The target is a PH domain-containing protein from Thermococcaceae.

Target sequence: MASDVRAIELMLKTDEEARRSVSEWIVQLARKIHEKPEDIVWFFEMKRLMREVERLATTVTDEELEKWERELEEEHVGIDYNLEELMKIGERSFKKFKRIEVKLRELGVV

Starting nanobody, numbered sequentially along the chain: DVQLQASGGGSVQAGGSLRLSCVASQNILGIYSLGWYRQVPGSQRERVALILFGVPTYAGSVEGRFTISRDNAKNSIYLQMNNLKPEDSAVYYCRAGRGRGYWGQGTQVTVSS

Predicted structure:
Amino acid sequence: MASDVRAIELMLKTDEEARRSVSEWIVQLARKIHEKPEDIVWFFEMKRLMREVERLATTVTDEELEKWERELEEEHVGIDYNLEELMKIGERSFKKFKRIEVKLRELGVV
Amino acid sequence: DVQLQASGGGSVQAGGSLRLSCVASQNILGIYSLGWYRQVPGSQRERVALILFGVPTYAGSVEGRFTISRDNAKNSIYLQMNNLKPEDSAVYYCRAGRGRGYWGQGTQVTVSS
Repeated sequence: MASDVRAIELMLKTDEEARRSVSEWIVQLARKIHEKPEDIVWFFEMKRLMREVERLATTVTDEELEKWERELEEEHVGIDYNLEELMKIGERSFKKFKRIEVKLRELGVV
Repeated sequence: DVQLQASGGGSVQAGGSLRLSCVASQNILGIYSLGWYRQVPGSQRERVALILFGVPTYAGSVEGRFTISRDNAKNSIYLQMNNLKPEDSAVYYCRAGRGRGYWGQGTQVTVSS
């Protein structure tokens, strides 16, 4: 069906232009605050995940939290190394997140 | 086992500030959750703030006024309480979660009008 193929091609072009515009915005923003474009993408994904963690933290009971903490501990028992190193990686990631957040707030983006 | 020692409570006028401290007996870097709770006699203990995987969260009643933080080098957790209100009066408890919950002794906060 030739008309259906042409309709699909038009949709992809329109979507491509939207994706290009978003990518250009991210590149310009990254340049303005002296960060990598991929770190801007990462920042917004992390911000979404942090909101989800926040929602869970406000609804979970202490008993459920304790059960979850126990399950996490058991998941790592067989490996049982460098939990402190994993937490240090998390701290560096949070530090990067806060650095980018401050810069974006100064621009009024967030 | 993690032992927690809370301090920094006291009496303050409404609008004032207090900073609570909680010192852990061992390295807090490997603890999944760190939090502050409060309780008024005759009521259930209320979660006030929680750091979960490094993400700080707050009860709606204290959002924007309280800040939870941690200092890994000092094995300490803090609660900065600003613009205090009489309804913030309670006994405050710190909690550390690693396989189970560990609780500090309470510290009294009293906010007078």

All structures and mutation effects here are inferred from computer predictions, not measured.

The first design mutates the nanobody's proline 56 to tryptophan, threonine 57 to methionine and arginine 95 to histidine. On the target, the proline touches Phe94, the threonine Glu54 and Ala57, and the arginine Glu69. The prediction: a worse binder. No reliable pose emerges, perhaps reflecting added bulk or a lost salt bridge. The starting nanobody remains the parent sequence, which changes only with a predicted improvement.

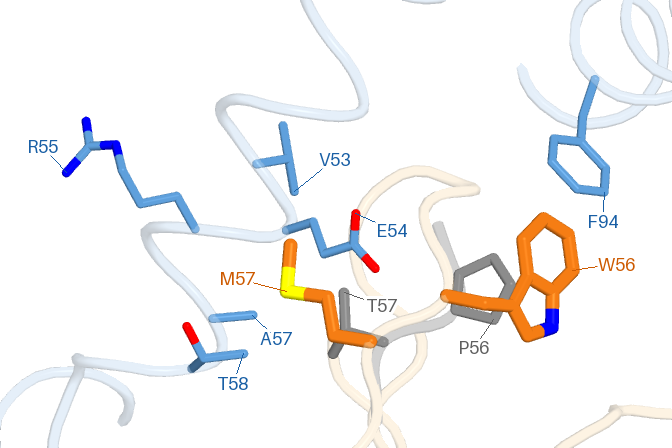
Proline 56 to tryptophan and threonine 57 to methionine, overlaid on the earlier pose near target Glu54 and Phe94 (old side chains gray, new orange, target blue). These views use one predicted model apiece and draw its polar contacts as dashes; the discussion ignores those that don't recur across predictions.

Next come leucine 29 to tryptophan and leucine 50 to tryptophan. The first leucine rests against target Glu84 and Lys88, the second against Ala57 and Leu65. Predicted binding is weaker. The pose is uncertain; two large rings may not fit.

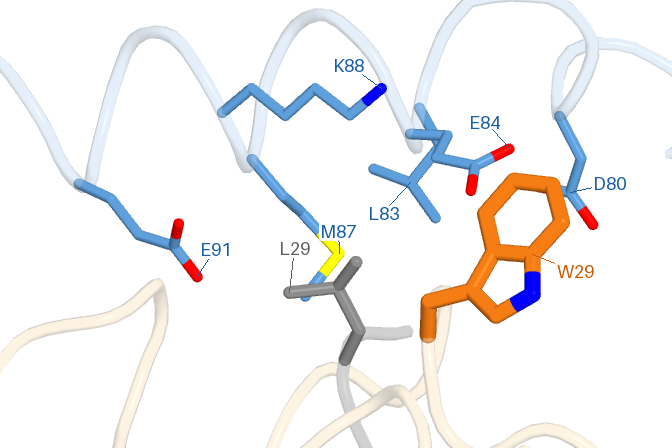
Leucine 29 to tryptophan, near target Glu84 and Lys88.

Glycine 99 to lysine and glycine 101 to arginine alter CDR3. Gly99 skims the target helix from Glu66 to Glu73, and Gly101's backbone hydrogen-bonds to target Glu66. The modelled grip loosens. Contacts are unresolved, but space or backbone flexibility may matter more here than complementary charge.

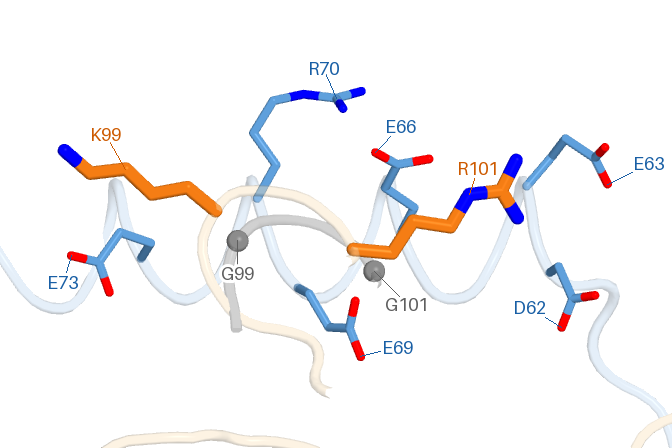
Glycine 99 to lysine and glycine 101 to arginine, near target Glu66 and Glu69.

In CDR2, leucine 52 to lysine and valine 55 to leucine replace residues touching target Trp68 and the Met50/Val53 pair, respectively. The computed complex appears less stable than with the parent sequence. It has no dependable pose, possibly because lysine brings charge onto a hydrophobic surface.

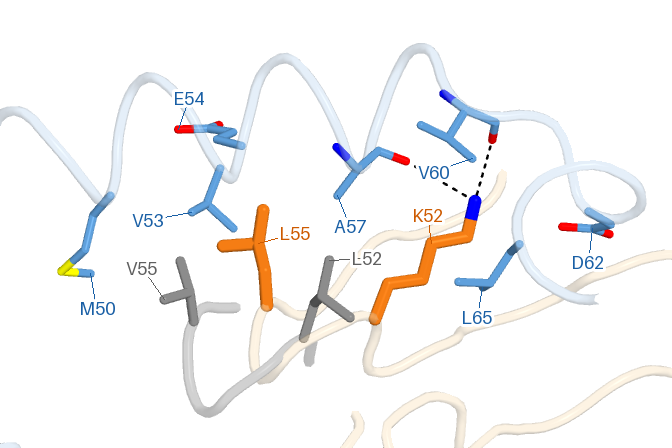
Leucine 52 to lysine and valine 55 to leucine, near target Met50, Val53 and Leu65.

Another design combines leucine 29 to serine, phenylalanine 53 to asparagine and arginine 95 to isoleucine. Their target partners are Glu84/Lys88, Trp68/Leu72 and Glu69, respectively. The expected result is a poorer binder. Its placement is unclear; giving up two hydrophobic side chains and a salt bridge is plausibly costly.

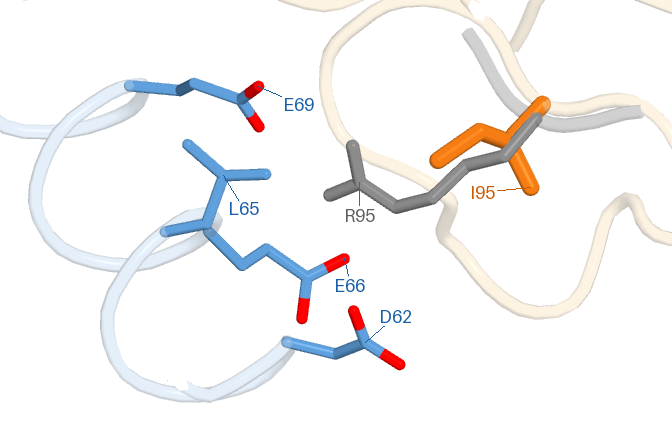
Arginine 95 to isoleucine, overlaid on the earlier pose near target Glu66 and Glu69.

Valine 55 to tyrosine accompanies arginine 98 to asparagine and glycine 101 to lysine. The valine meets target Met50 and Val53, the arginine pairs with Glu73, and the glycine bonds to Glu66. Binding is predicted to weaken. Without a trustworthy structure, the cause stays open.

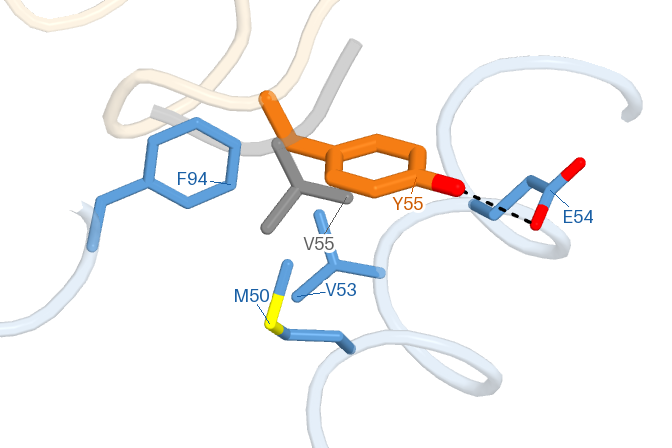
Valine 55 to tyrosine, near target Met50 and Val53.

The next mutations are arginine 95 to threonine, glycine 97 to histidine and glycine 101 to lysine. Arg95 pairs with target Glu69, which Gly97 grazes, and Gly101 bonds to target Glu66. The predicted grip slackens, with no settled pose. Losing the salt bridge or crowding CDR3 could be responsible.

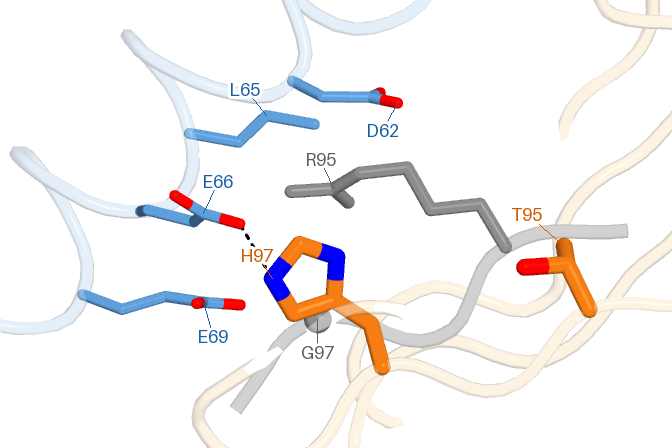
Arginine 95 to threonine and glycine 97 to histidine, near target Glu66 and Glu69.

Glycine 54 to valine changes a CDR2 residue that only brushes target Phe94. The modelled complex appears far more stable, and this design becomes the parent sequence. Val54 sits against target Met87, Gly90 and Glu91. Binder Leu52 takes over from Leu50 in touching target Ala57, while binder Phe53 leaves target Trp68 and Leu72. Valine probably fills the space over target Gly90, which has no side chain, and repositions the loop.

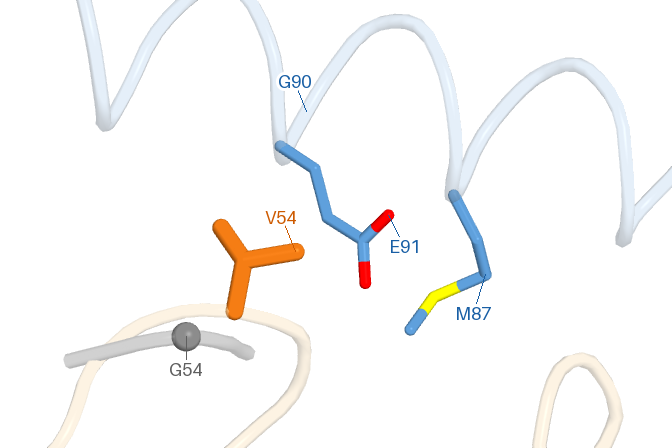
Glycine 54 to valine, near target Met87, Gly90 and Glu91.

Tyrosine 32 to leucine, threonine 57 to alanine and glycine 99 to alanine follow. The tyrosine contacts target Trp68, Glu69, Leu72 and Leu83 and hydrogen-bonds to Glu73; the threonine touches target Glu54 and Ala57; the glycine skims the helix around Glu69. The prediction is a better binder, so all three enter the parent sequence. Leu32 keeps target Trp68, Glu69 and Leu72, binder Ala57 meets target Ala57, and Ala99 touches target Glu73, which loses its salt bridge to binder Arg98. Smaller side chains at 32 and 57 may ease the fit, though no mutation is isolated.

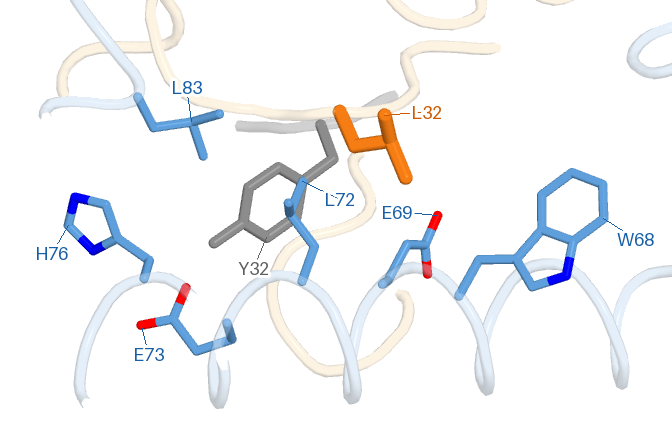
Tyrosine 32 to leucine, near target Trp68, Glu69 and Leu72.

Alanine 57 to lysine replaces the methyl group facing target Ala57. Computed binding is much weaker. Lys57 keeps that contact and adds a hydrogen bond to target Thr58, while binder Arg47 loses one to the target's Ala57 backbone. These contacts hardly explain so large a drop; confining a long, charged side chain may be the cost.

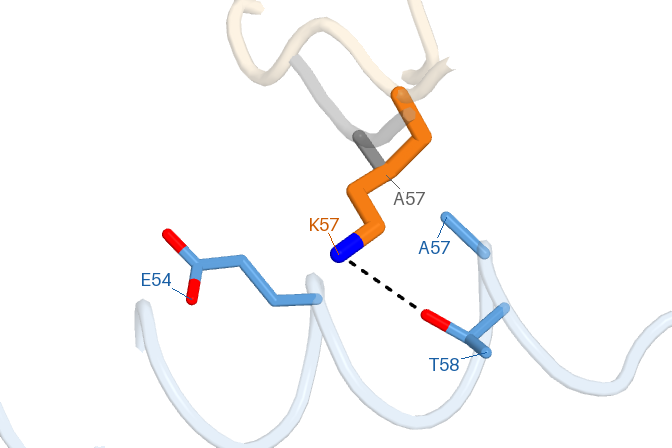
Alanine 57 to lysine, near target Ala57 and Thr58.

Serine 33 to glycine joins phenylalanine 53 to serine and glycine 97 to glutamine. Ser33 hydrogen-bonds to target Glu69, which Gly97 grazes, and Phe53 now covers target Leu86, Met87 and Gly90. The predicted grip loosens sharply. Gln97 reaches target Glu69, but Gly33 and Ser53 contribute little contact, and binder Val54 leaves target Gly90 and Glu91. Lost CDR2 packing is a likely contributor.

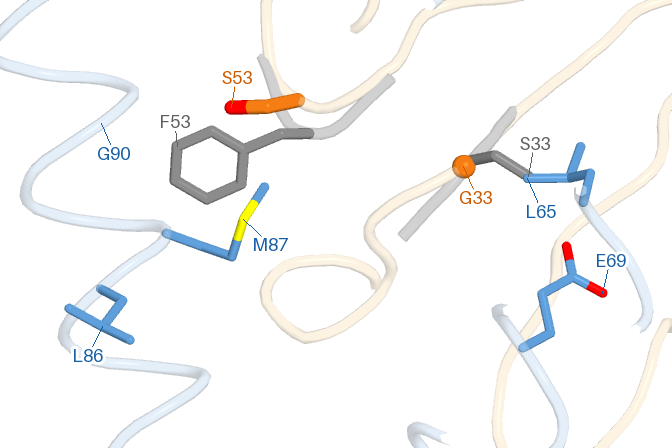
Serine 33 to glycine and phenylalanine 53 to serine, near target Glu69 and Met87.

This design carries leucine 29 to tyrosine, valine 55 to asparagine and alanine 57 to histidine. On the target, the leucine touches Glu84, Met87 and Lys88, the valine Met50, Val53 and Glu54, and the alanine Ala57. The predicted complex appears far less stable than with the parent sequence. No convincing pose forms; polarity at 55 or bulk at 29 or 57 may be responsible.

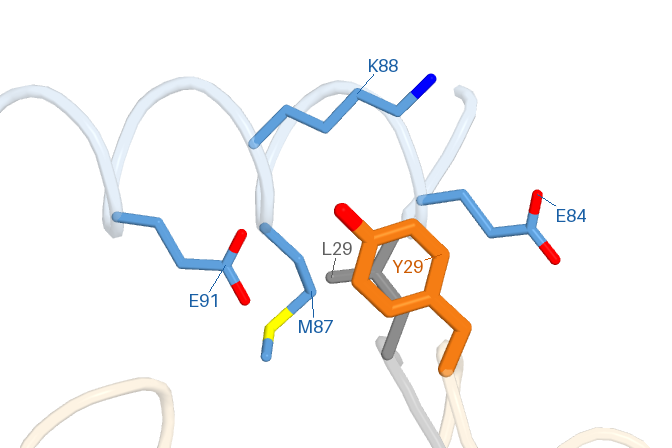
Leucine 29 to tyrosine, near target Glu84, Met87 and Lys88.

Glycine 30 to tryptophan comes with arginine 95 to lysine. Gly30 lightly touches target Leu83, Glu84 and Met87, while Arg95 bridges target Glu66 and Glu69. The prediction: a much worse binder. Trp30 contacts target Asp80 and Glu84, but binder Asn27 loses its bond to that glutamate, and Lys95 pairs only with target Glu66. Arginine's broad charged tip may span two acids better than lysine's, although the tryptophan could also be harmful.

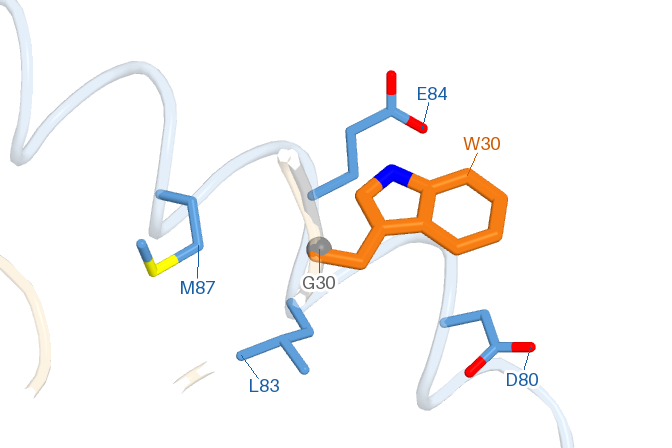
Glycine 30 to tryptophan, near target Asp80 and Glu84.

Isoleucine 31 to proline and glycine 97 to asparagine change residues in marginal contact with target Met87 and Glu69, respectively. Modelled binding is weaker. Both remain peripheral, but binder Leu29, Arg95 and Ala99 lose their respective interactions with target Met87, Glu69 and Glu73. Altered loop shapes may displace these neighbours.

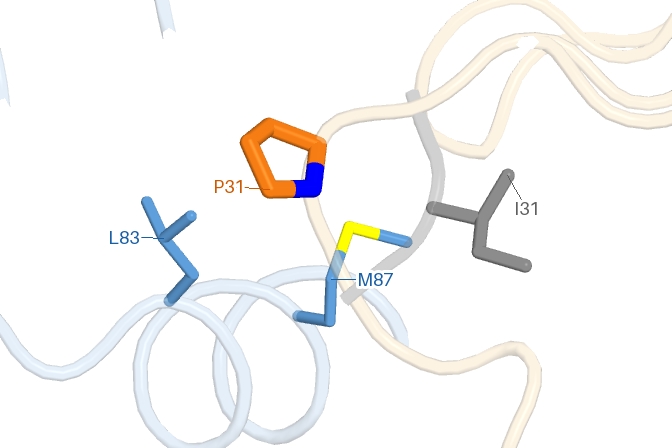
Isoleucine 31 to proline, with the old binder overlaid on the new pose near target Leu83 and Met87.

Next are asparagine 27 to tyrosine, leucine 32 to asparagine and glycine 101 to serine. Asn27 hydrogen-bonds to target Glu84, Leu32 lies against target Trp68, Glu69 and Leu72, and Gly101 brushes target Glu66 and Glu69. The grip is expected to loosen. Ser101 bonds to target Glu66, but Tyr27 finds no lasting partner and Asn32 only grazes target Leu72 and Met87. The new bond probably cannot offset those losses.

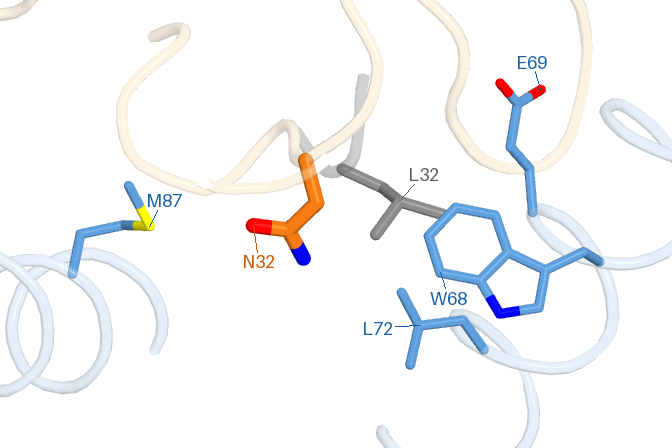
Leucine 32 to asparagine, near target Trp68 and Leu72.

Phenylalanine 53 to tryptophan is paired with alanine 99 to glycine. Phe53 covers target Leu86, Met87 and Gly90, and Ala99 touches target Glu73. The computed complex appears more stable, and both mutations pass into the parent sequence. Trp53 keeps target Gly90, reaches Met46 and Leu49, and hydrogen-bonds to the Leu86 backbone, while binder Gly99 makes little contact. The larger ring and its NH donor plausibly explain the gain, though the restored glycine may contribute.

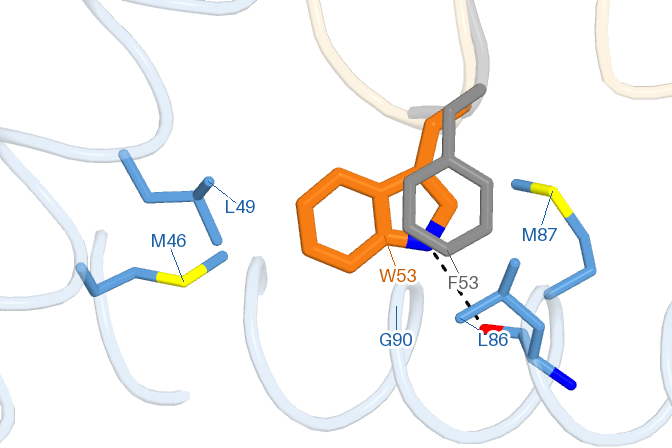
Phenylalanine 53 to tryptophan, near target Met46, Leu49 and Leu86.

Alanine 57 to serine adds a hydroxyl to the side chain touching target Ala57. The prediction: essentially no change in binding, so the parent sequence stays. Ser57 only skims target Glu54, Ala57 and Thr58. Beside the lysine result, this suggests that small size matters here.

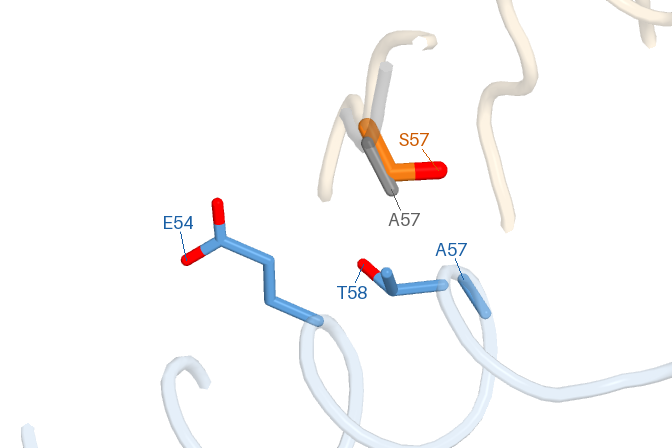
Alanine 57 to serine, near target Glu54, Ala57 and Thr58.

The best design overall carries tyrosine 32 to leucine, phenylalanine 53 to tryptophan, glycine 54 to valine and threonine 57 to alanine. It is predicted to bind far better than the starting nanobody, with a confidently modelled interface.

Final sequence: DVQLQASGGGSVQAGGSLRLSCVASQNILGILSLGWYRQVPGSQRERVALILWVVPAYAGSVEGRFTISRDNAKNSIYLQMNNLKPEDSAVYYCRAGRGRGYWGQGTQVTVSS

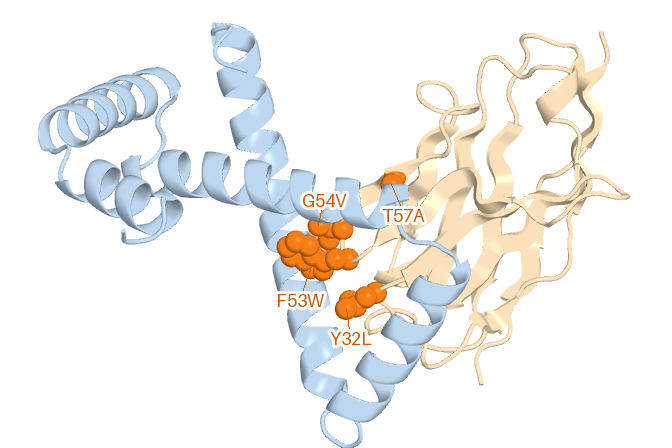
The final complex, with the target pale blue, the binder pale orange and side chains that differ from the start as orange spheres.

The predictions favor a hydrophobic CDR2 fitted against the target's helices. Valine at binder position 54, over target Gly90, has the clearest support, as the only gain from a lone mutation. Alongside it, the favored design puts tryptophan at 53, reaching target Met46 and Leu49, and aliphatic side chains at 29, 32, 50, 52 and 55, covering the surface around target Met50, Leu65, Trp68 and Met87. Binder position 57 suits alanine or serine.

The favored polar contacts join binder Arg95 and Ser33 to target Glu69, and binder Tyr37 and Arg47 to target Asp62. The predictions argue against lysine at 57 and, less firmly because the mutations come in groups, against replacing Arg95, making the hydrophobic positions polar, or putting bulky residues at binder position 29 or the CDR3 glycines.